Nanobody variants against a Bacteroidaceae peptidase domain

The target was a peptidase S24/S26A/S26B/S26C domain-containing protein from Bacteroidaceae.

Target sequence: MKTNLLAFKVTGDSMDDGTRSSFEPGDKLIVQPFSIGDFRNSIGNDLNSFWVIEMKKGVLVRQIVEYANDTIKCHPLNSSEQYTDTFIEIENIVKMYRVMQLQRKPIRYGE

Starting nanobody, numbered sequentially along the chain: EVQLVESGGGVVQPGGSLRLSCAASGFTFSSYVMYWYRQAAGIERELIAAISSSGSKWYVDSVKGRFTISRDNSENTMYLQMNSLRAEDTGLYYCARDDGDDRHNGGYRGSQKSWGQGTLVTVSS

Predicted starting complex, target first:
């Protein structure tokens, strides 16, 4: 297995639940790319993990909470009414990237 | 521009059936995942069924085996066949379209859904 980790900058707030363990705009995610075949083979044993999902119409970051019938149920951590679970058919996915690490600058005090 | 109009609600006895319709306009219906939600008084909206653009279906456990979601892309209409209705199924039923655009990220966010105004289902004897 070759590990080619990439960095992804978070640009929206769909994964910001107000806790330090969620993803805020400006955070960097260290991600591992998966082919669609590898994703299909692994996701059933890796539910509730976090992914960067590249689609033709855009990119999103989600927790994958269900997989069945070649379709994933995607959960945004932000609980505001504007964010809801979505279902994505794998045939519409260009590339999957598993989030391995969150990198964030330390909080600065008293400036 | 996006319009979703639910219909088919009414009063029905326990054990009865209803078929709900969601007429869609203002977008390419066949390209979107479509959803049914319900809301009982004093409770948050609950996702109960979804149907993908290819026809793949999902149901919450409480309605599996009783409800059937379907779509007719030539008529821009989604349906929910509800059988073996129970008092707990009483509520306002909404259809929703997945949000396909997100200007803040320059692409798809999957954030906000477009909603209809709902159709009332009352299950009582």
């Amino acid at each position: 297995m070759k590990t080619n980790l990439l960095a992804f900058k978070v640009t929206g707030d769909s994964m910001d639940d107000g806790t330090r363990s969620s993803f805020e705009p400006g955070d960097k995610l260290i991600v591992q790319p998966f082919s669609i075949g590898d994703f299909r083979n692994s996701i059933g044993n890796d539910l509730n993990s976090f992914w960067v999902i590249e689609m033709k119409k855009g990119v999103l970051v989600r927790q994958i909470v269900e997989y069945a019938n070649d379709t994933i149920k995607c959960h945004p951590l932000n609980s505001s009414e504007q964010y809801t679970d979505t279902f994505i058919e794998i045939e519409n996915i260009v590339k999957m990237y598993r989030v391995m690490q969150l990198q964030r600058k330390p909080i600065r005090y008293g400036e | 521009e996006v319009q979703l109009v639910e219909s088919g609600g009414g009063v029905v006895q326990p054990g009865g059936s209803l078929r709900l319709s969601c007429a869609a306009s203002g977008f390419t219906f066949s390209s979107y995942v479509m959803y049914w939600y319900r809301q009982a008084a004093g409770i948050e909206r609950e996702l109960i069924a979804a149907i993908s653009s290819s026809g793949s279906k999902w149901y919450v456990d409480s309605v599996k085996g009783r409800f059937t979601i379907s779509r007719d892309n030539s008529e821009n209409t989604m349906y929910l066949q509800m059988n073996s209705l129970r008092a707990e199924d009483t509520g306002l039923y909404y259809c929703a379209r997945d949000d396909g655009d997100d200007r803040h990220n320059g692409g798809y966010r999957g954030s906000q859904k477009s909603w209809g105004q709902g159709t009332l289902v009352t299950v009582s004897s």

Every structure and effect reported here came from computational prediction of the complex, not from measurement.

The first variant carried R109L in the binder's CDR3, where arginine had hydrogen-bonded to target Y83 and, through its backbone, to target R62. Predicted binding was essentially unchanged, and the starting design remained the incumbent, or best design so far. Leucine lay against target K57, which may have offset the lost bonds.

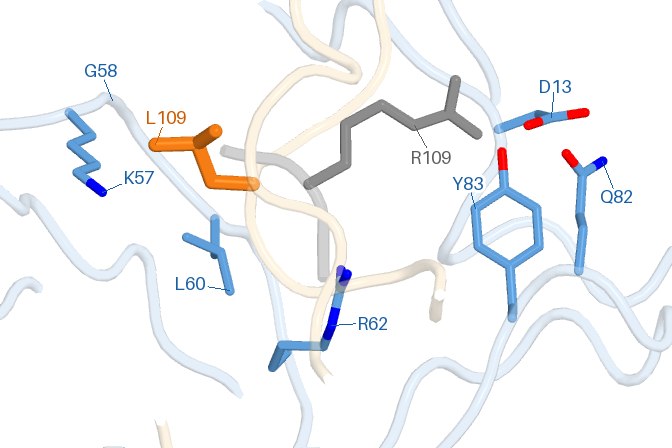
R109L, with the old side chain in gray, the new one in orange, and target residues including K57, R62 and Y83 in blue. In every panel, a dashed line is a polar contact in that particular model; the description keeps to bonds found in a majority of the models.

Y108M replaced the neighboring tyrosine, which had rested against target M55, K57 and L60. This variant ranked worse. The model could not place it reliably, but a flexible methionine may have covered those side chains less well than a broad ring.

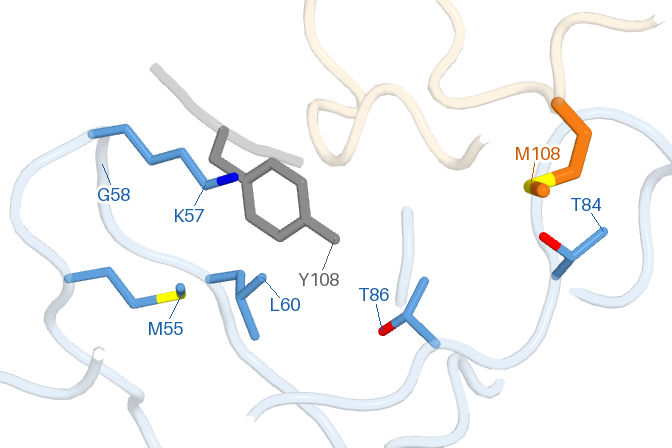
Y108M, overlaid on the earlier pose, with target M55, K57 and L60.

In CDR2, S52H replaced a serine that had packed against target E89 and hydrogen-bonded to it. Predicted binding was reduced. The binding geometry was uncertain, so a poor fit of the bulkier ring was only a possible explanation.

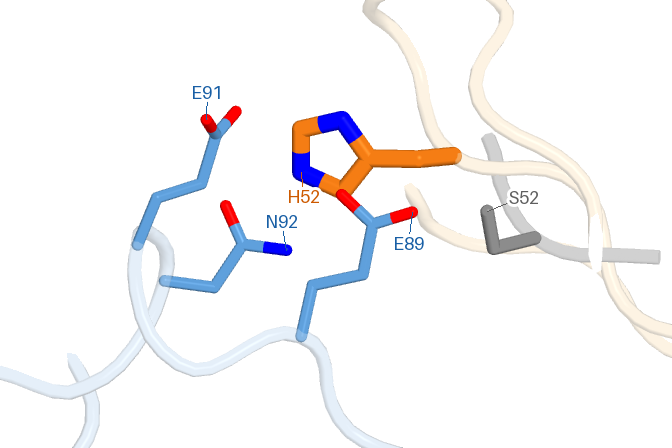
S52H near target E89, E91 and N92.

K113G removed a CDR3 lysine that had hydrogen-bonded to target T84 and the backbone of target D85. The variant underperformed in silico and gave no dependable structure. Glycine had no side chain to make those bonds and may also have loosened the loop.

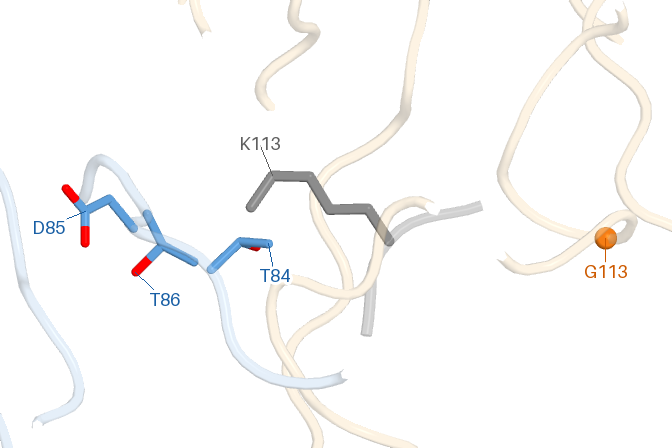
K113G, overlaid on the earlier pose, with target T84, D85 and T86.

S54H+D98R changed a CDR2 serine whose side chain and backbone had hydrogen-bonded to target E89, and a CDR3 aspartate that had touched target T86. The pair ranked far worse, and its contacts could not be assigned. Added bulk at either site, or the reversed charge at position 98, could have been responsible.

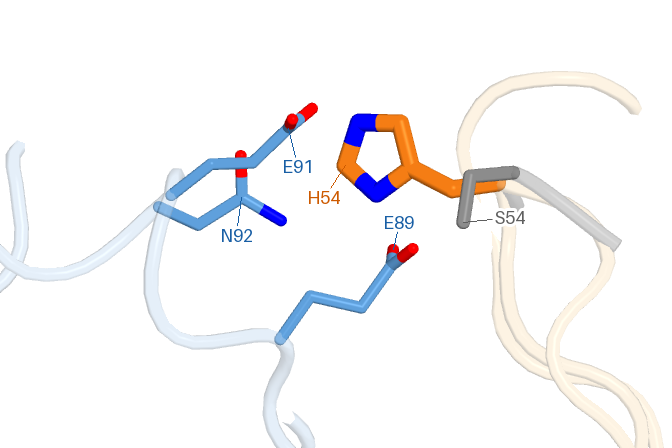
S54H, overlaid on the earlier pose, with target E89, E91 and N92.

S52N put an asparagine in place of the serine bonded to target E89. This variant was predicted to bind far more tightly and became the incumbent. N52 stayed against target E89 and hydrogen-bonded to target T71, while binder S56 met target N69 and binder S54 lost its bonds to E89. The amide probably reached a partner that serine could not, without the bulk of histidine.

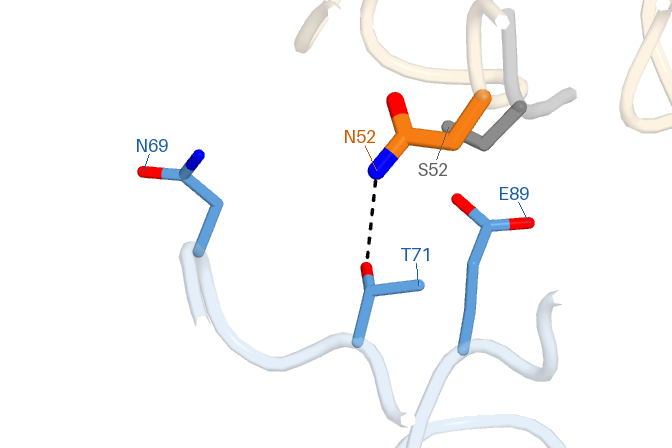
S52N with target N69, T71 and E89.

On this background, G110R changed a CDR3 glycine that had only grazed target L60 and R62. Predicted binding was sharply reduced. No trustworthy arrangement emerged, but the loop may have lacked room for arginine or needed a backbone shape that glycine adopts easily.

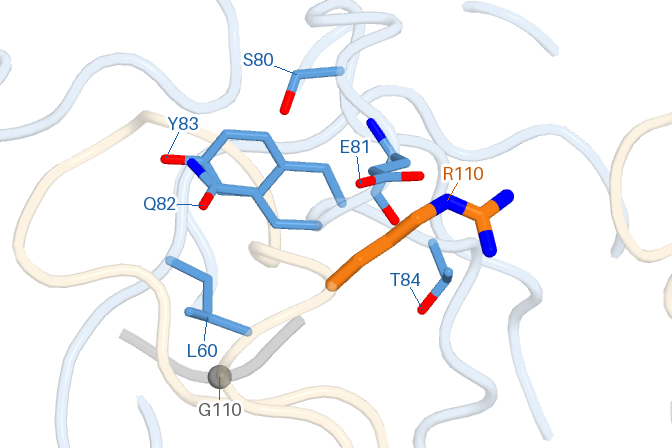
G110R, overlaid on the earlier pose, with target L60, Q82 and Y83.

N52S+K113P reverted the asparagine contacting target T71 and E89 and replaced the lysine bonded to target T84 and D85. By the model, this variant was far less likely to bind, and its placement was unresolved. Both changes probably contributed, since serine at 52 and loss of the lysine had each ranked worse in separate comparisons.

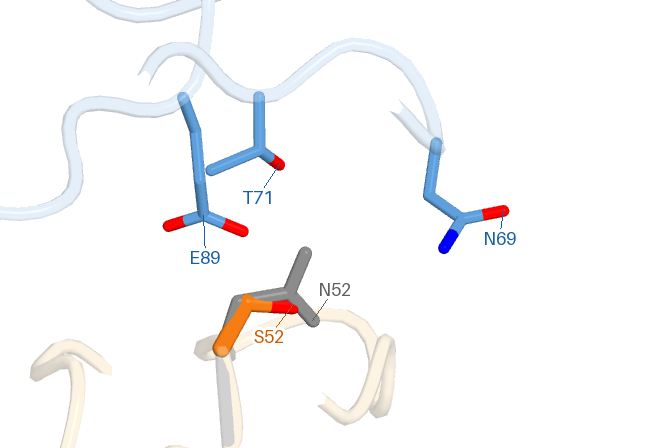
N52S, overlaid on the earlier pose, with target N69, T71 and E89.

K113I exchanged the same lysine, with its bonds to target T84 and D85, for a branched hydrophobic residue. It ranked far worse than the incumbent. Isoleucine touched T84 without either bond, and the binder shifted: its Y35 met target T86, its Y37 packed against and hydrogen-bonded to target T84, and its Q112 left target Q82. The new contacts apparently could not replace the lysine's polar ones.

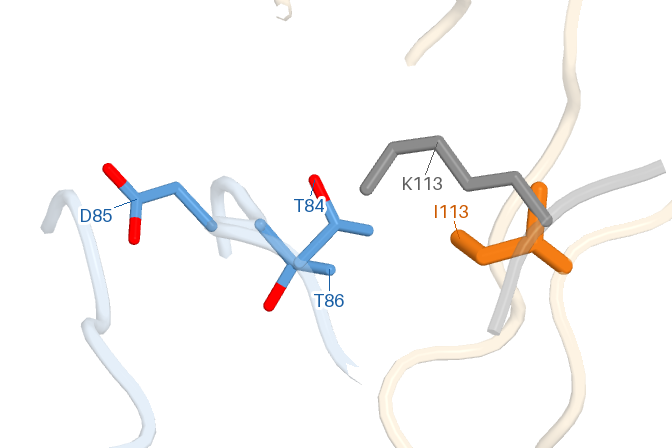
K113I with target T84, D85 and T86.

K113V placed a smaller branched residue at this contact with target T84 and D85. The variant was predicted to bind much more weakly and could not be positioned with confidence. Like the other replacements here, valine lacked a long side chain ending in a hydrogen-bond donor, which was the likely common defect.

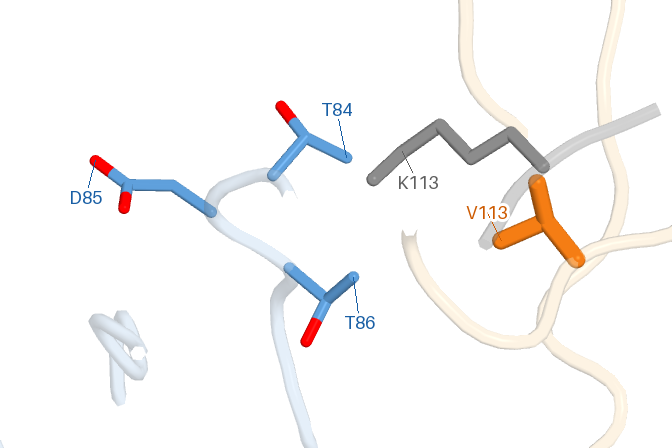
K113V with target T84, D85 and T86.

W58R+Y108D made two aromatic positions charged. In CDR2, W58 had hydrogen-bonded to target E66 and lain against target K73 and F87, while binder Y108 had contacted target M55, K57 and L60 and shared a backbone hydrogen bond with K57. The variant underperformed by a wide margin in silico, leaving no reliable contacts to inspect. Lost ring packing was a plausible cause, though the two changes could not be separated.

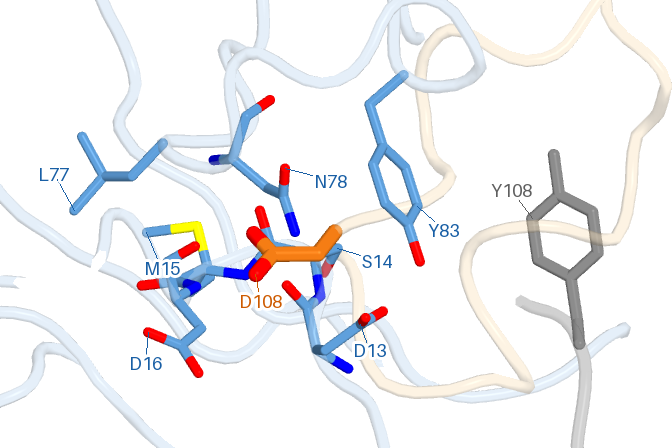
Y108D, overlaid on the earlier pose, with target D13, S14, M15 and Y83.

D102W+Q112G altered two CDR3 residues: the aspartate had made no consistent target contact, and the glutamine had rested on target Q82. Predicted binding was improved, and both changes were carried forward. W102 packed against target M55, K57, G58, L60 and T86 and formed a backbone-to-backbone hydrogen bond with target V59. G112 only brushed target Q82 and T84, and binder V33 gained contact with target F87. Covering a partly hydrophobic patch with a large ring may explain the gain, although neither change was tested alone.

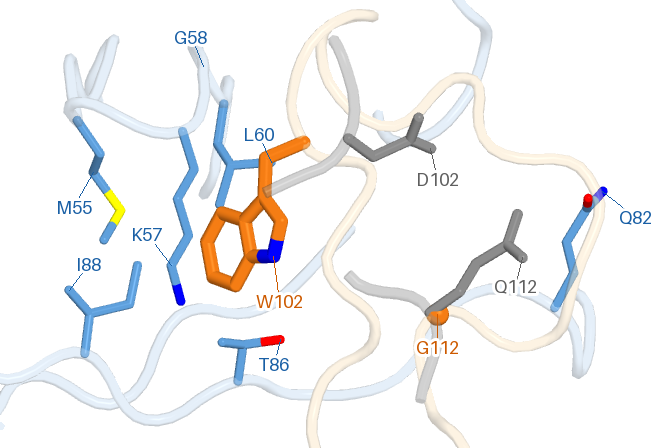
D102W+Q112G, with the earlier binder overlaid on the new pose, near target M55, K57, L60, Q82 and T86.

K57P changed the binder's own K57, a CDR2 residue with no stable partner on the target. This variant outperformed the incumbent in silico and replaced it. Proline made only marginal contact with target N69, too little to explain the result, but it may have stiffened the loop beside binder W58.

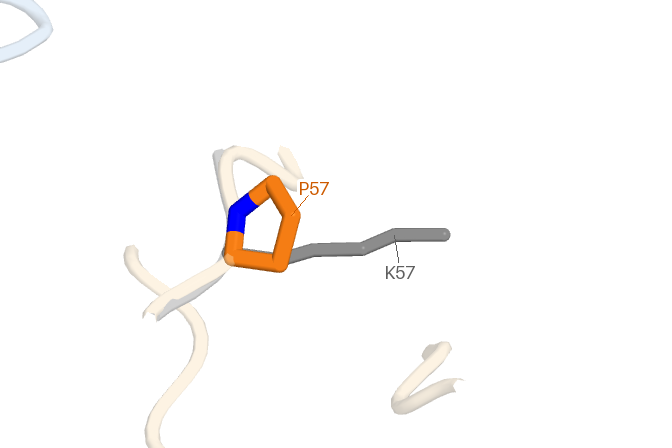
K57P in the binder, with no target residue close enough to be drawn.

In CDR1, Y35F removed the hydroxyl from a tyrosine that had packed against target F87 and hydrogen-bonded to its backbone. The variant ranked far worse. Phenylalanine touched target T86 and F87, but the hydrogen bond was gone, and binder N105 lost contact with target F8. Because the ring packing survived, the hydroxyl appeared to be an important anchor to this target strand.

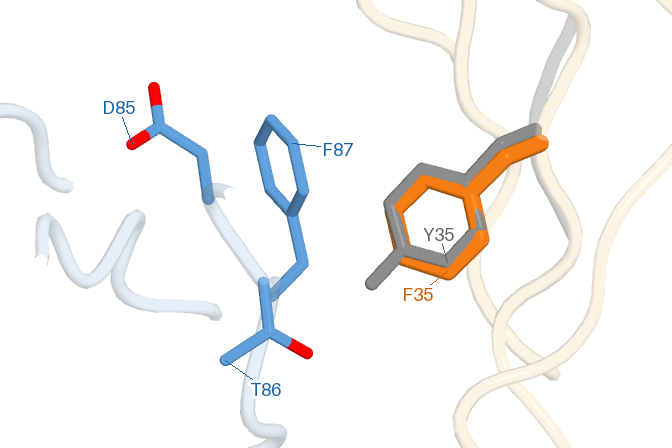
Y35F with target D85, T86 and F87.

S56D introduced a negative charge at a CDR2 serine lying against target N69. Predicted binding stayed about level, and the incumbent was retained. Aspartate kept the same contact, suggesting that either small polar residue suited the site.

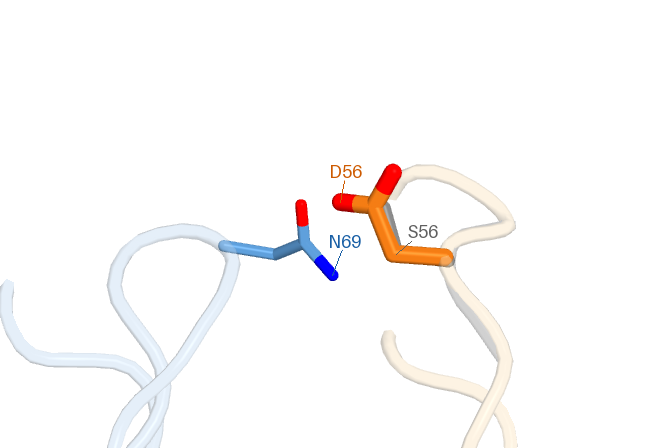
S56D beside target N69.

N105L+G107F made CDR3 more hydrophobic. N105 had touched target F8 and hydrogen-bonded through its backbone to target T11, while G107 had skimmed target S14, V59, L60 and V61. The pair was predicted to bind more weakly. Binder L105 and Y108 now met target V59, and F107 scarcely reached target T11 and G12. Binder W58 and W102 also lost their packing against target E66 and K57, respectively. The loop may have rearranged unfavorably, through either change or both.

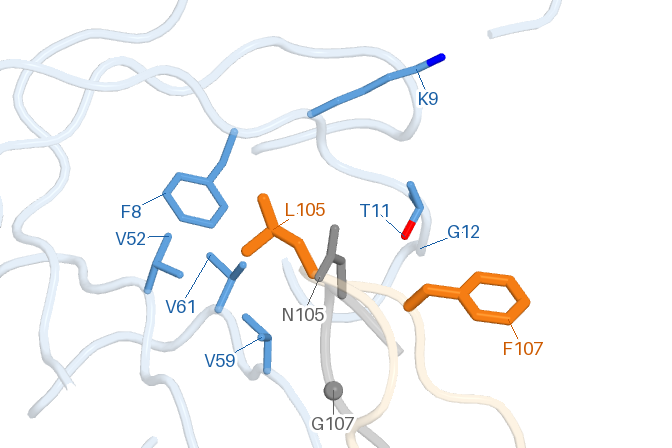
N105L+G107F with target F8, T11, G12 and V59.

R103Y replaced a CDR3 arginine that had made only glancing contact with target K57, G58 and V59. It ranked about the same as the incumbent and was not kept. Tyrosine grazed target L60, and binder N105 lost contact with target F8. Neither side chain seemed to contribute much at position 103.

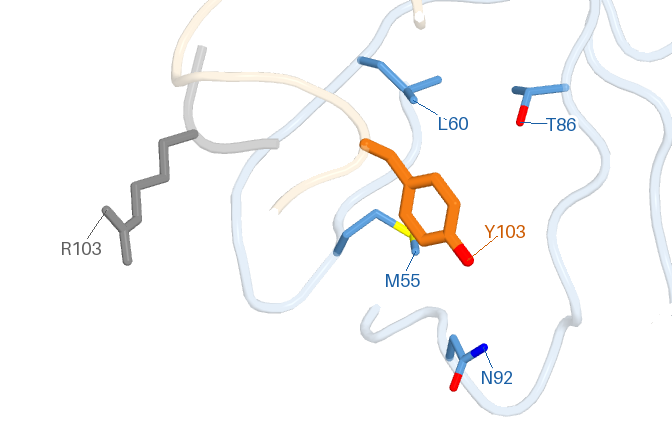
R103Y, with the earlier binder overlaid on the new pose, near target M55, L60 and T86.

G106N+S111H changed a CDR3 glycine whose backbone had hydrogen-bonded to target S14, and a serine at the fringe of target E81 through T84. Predicted binding was effectively unchanged, so the incumbent stood. N106 had no persistent contact, and H111 only brushed target R62, Q82, Y83, T84 and T86. The bond to S14 was probably dispensable, unless the two changes offset each other.

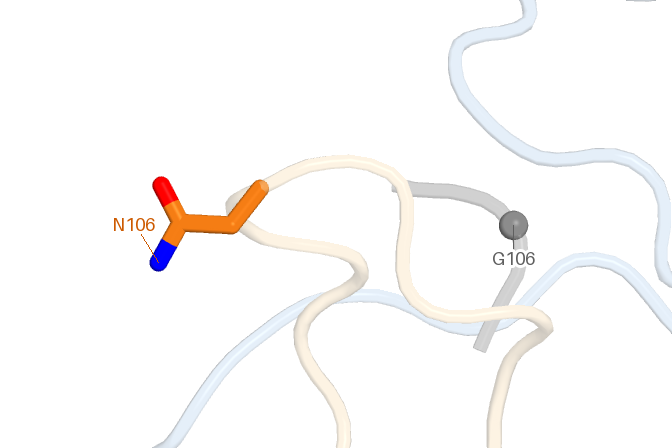
G106N, with the earlier binder overlaid on the new pose and no target residue close enough to be drawn.

The best design overall carried S52N+K57P+D102W+Q112G. It ranked far better than the starting nanobody, and its interface was predicted with confidence.

Final sequence: EVQLVESGGGVVQPGGSLRLSCAASGFTFSSYVMYWYRQAAGIERELIAAINSSGSPWYVDSVKGRFTISRDNSENTMYLQMNSLRAEDTGLYYCARDDGDWRHNGGYRGSGKSWGQGTLVTVSS

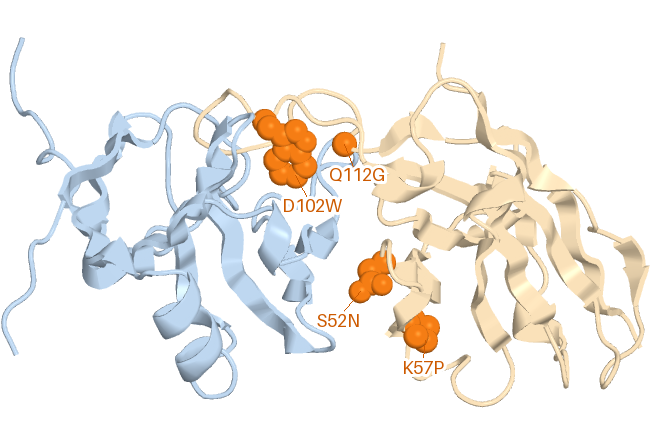
The whole final complex, with the target in pale blue, the binder in pale orange, and side chains that differ from the start as orange spheres.

Taken together, the predictions favored a binder that held the target segment from T84 to E89 through both hydrogen bonds and packing. The clearest preferences were for tyrosine at binder position 35, bonding to the backbone of target F87, and lysine at 113, bonding to target T84 and D85. Binder V33, A50 and W58 surrounded target F87, while binder D98 met T86 and S53 bonded to E89. Asparagine was preferred at 52, where it spanned target T71 and E89, as was proline at 57. Tryptophan at 102, covering target K57, G58, L60 and I88 in the final model, was favored together with glycine at 112, whose backbone bonded to that of target Q82.

Binder positions 56, 103 and 109, and the pair 106 and 111, tolerated the changes tried. The predictions disfavored removing the Y35 hydroxyl or the K113 side chain, and placing histidine at 52, methionine at 108 or arginine at 110. They also disfavored, as pairs only, larger residues at 54 and 98, charges in place of the rings at 58 and 108, and hydrophobic residues at 105 and 107.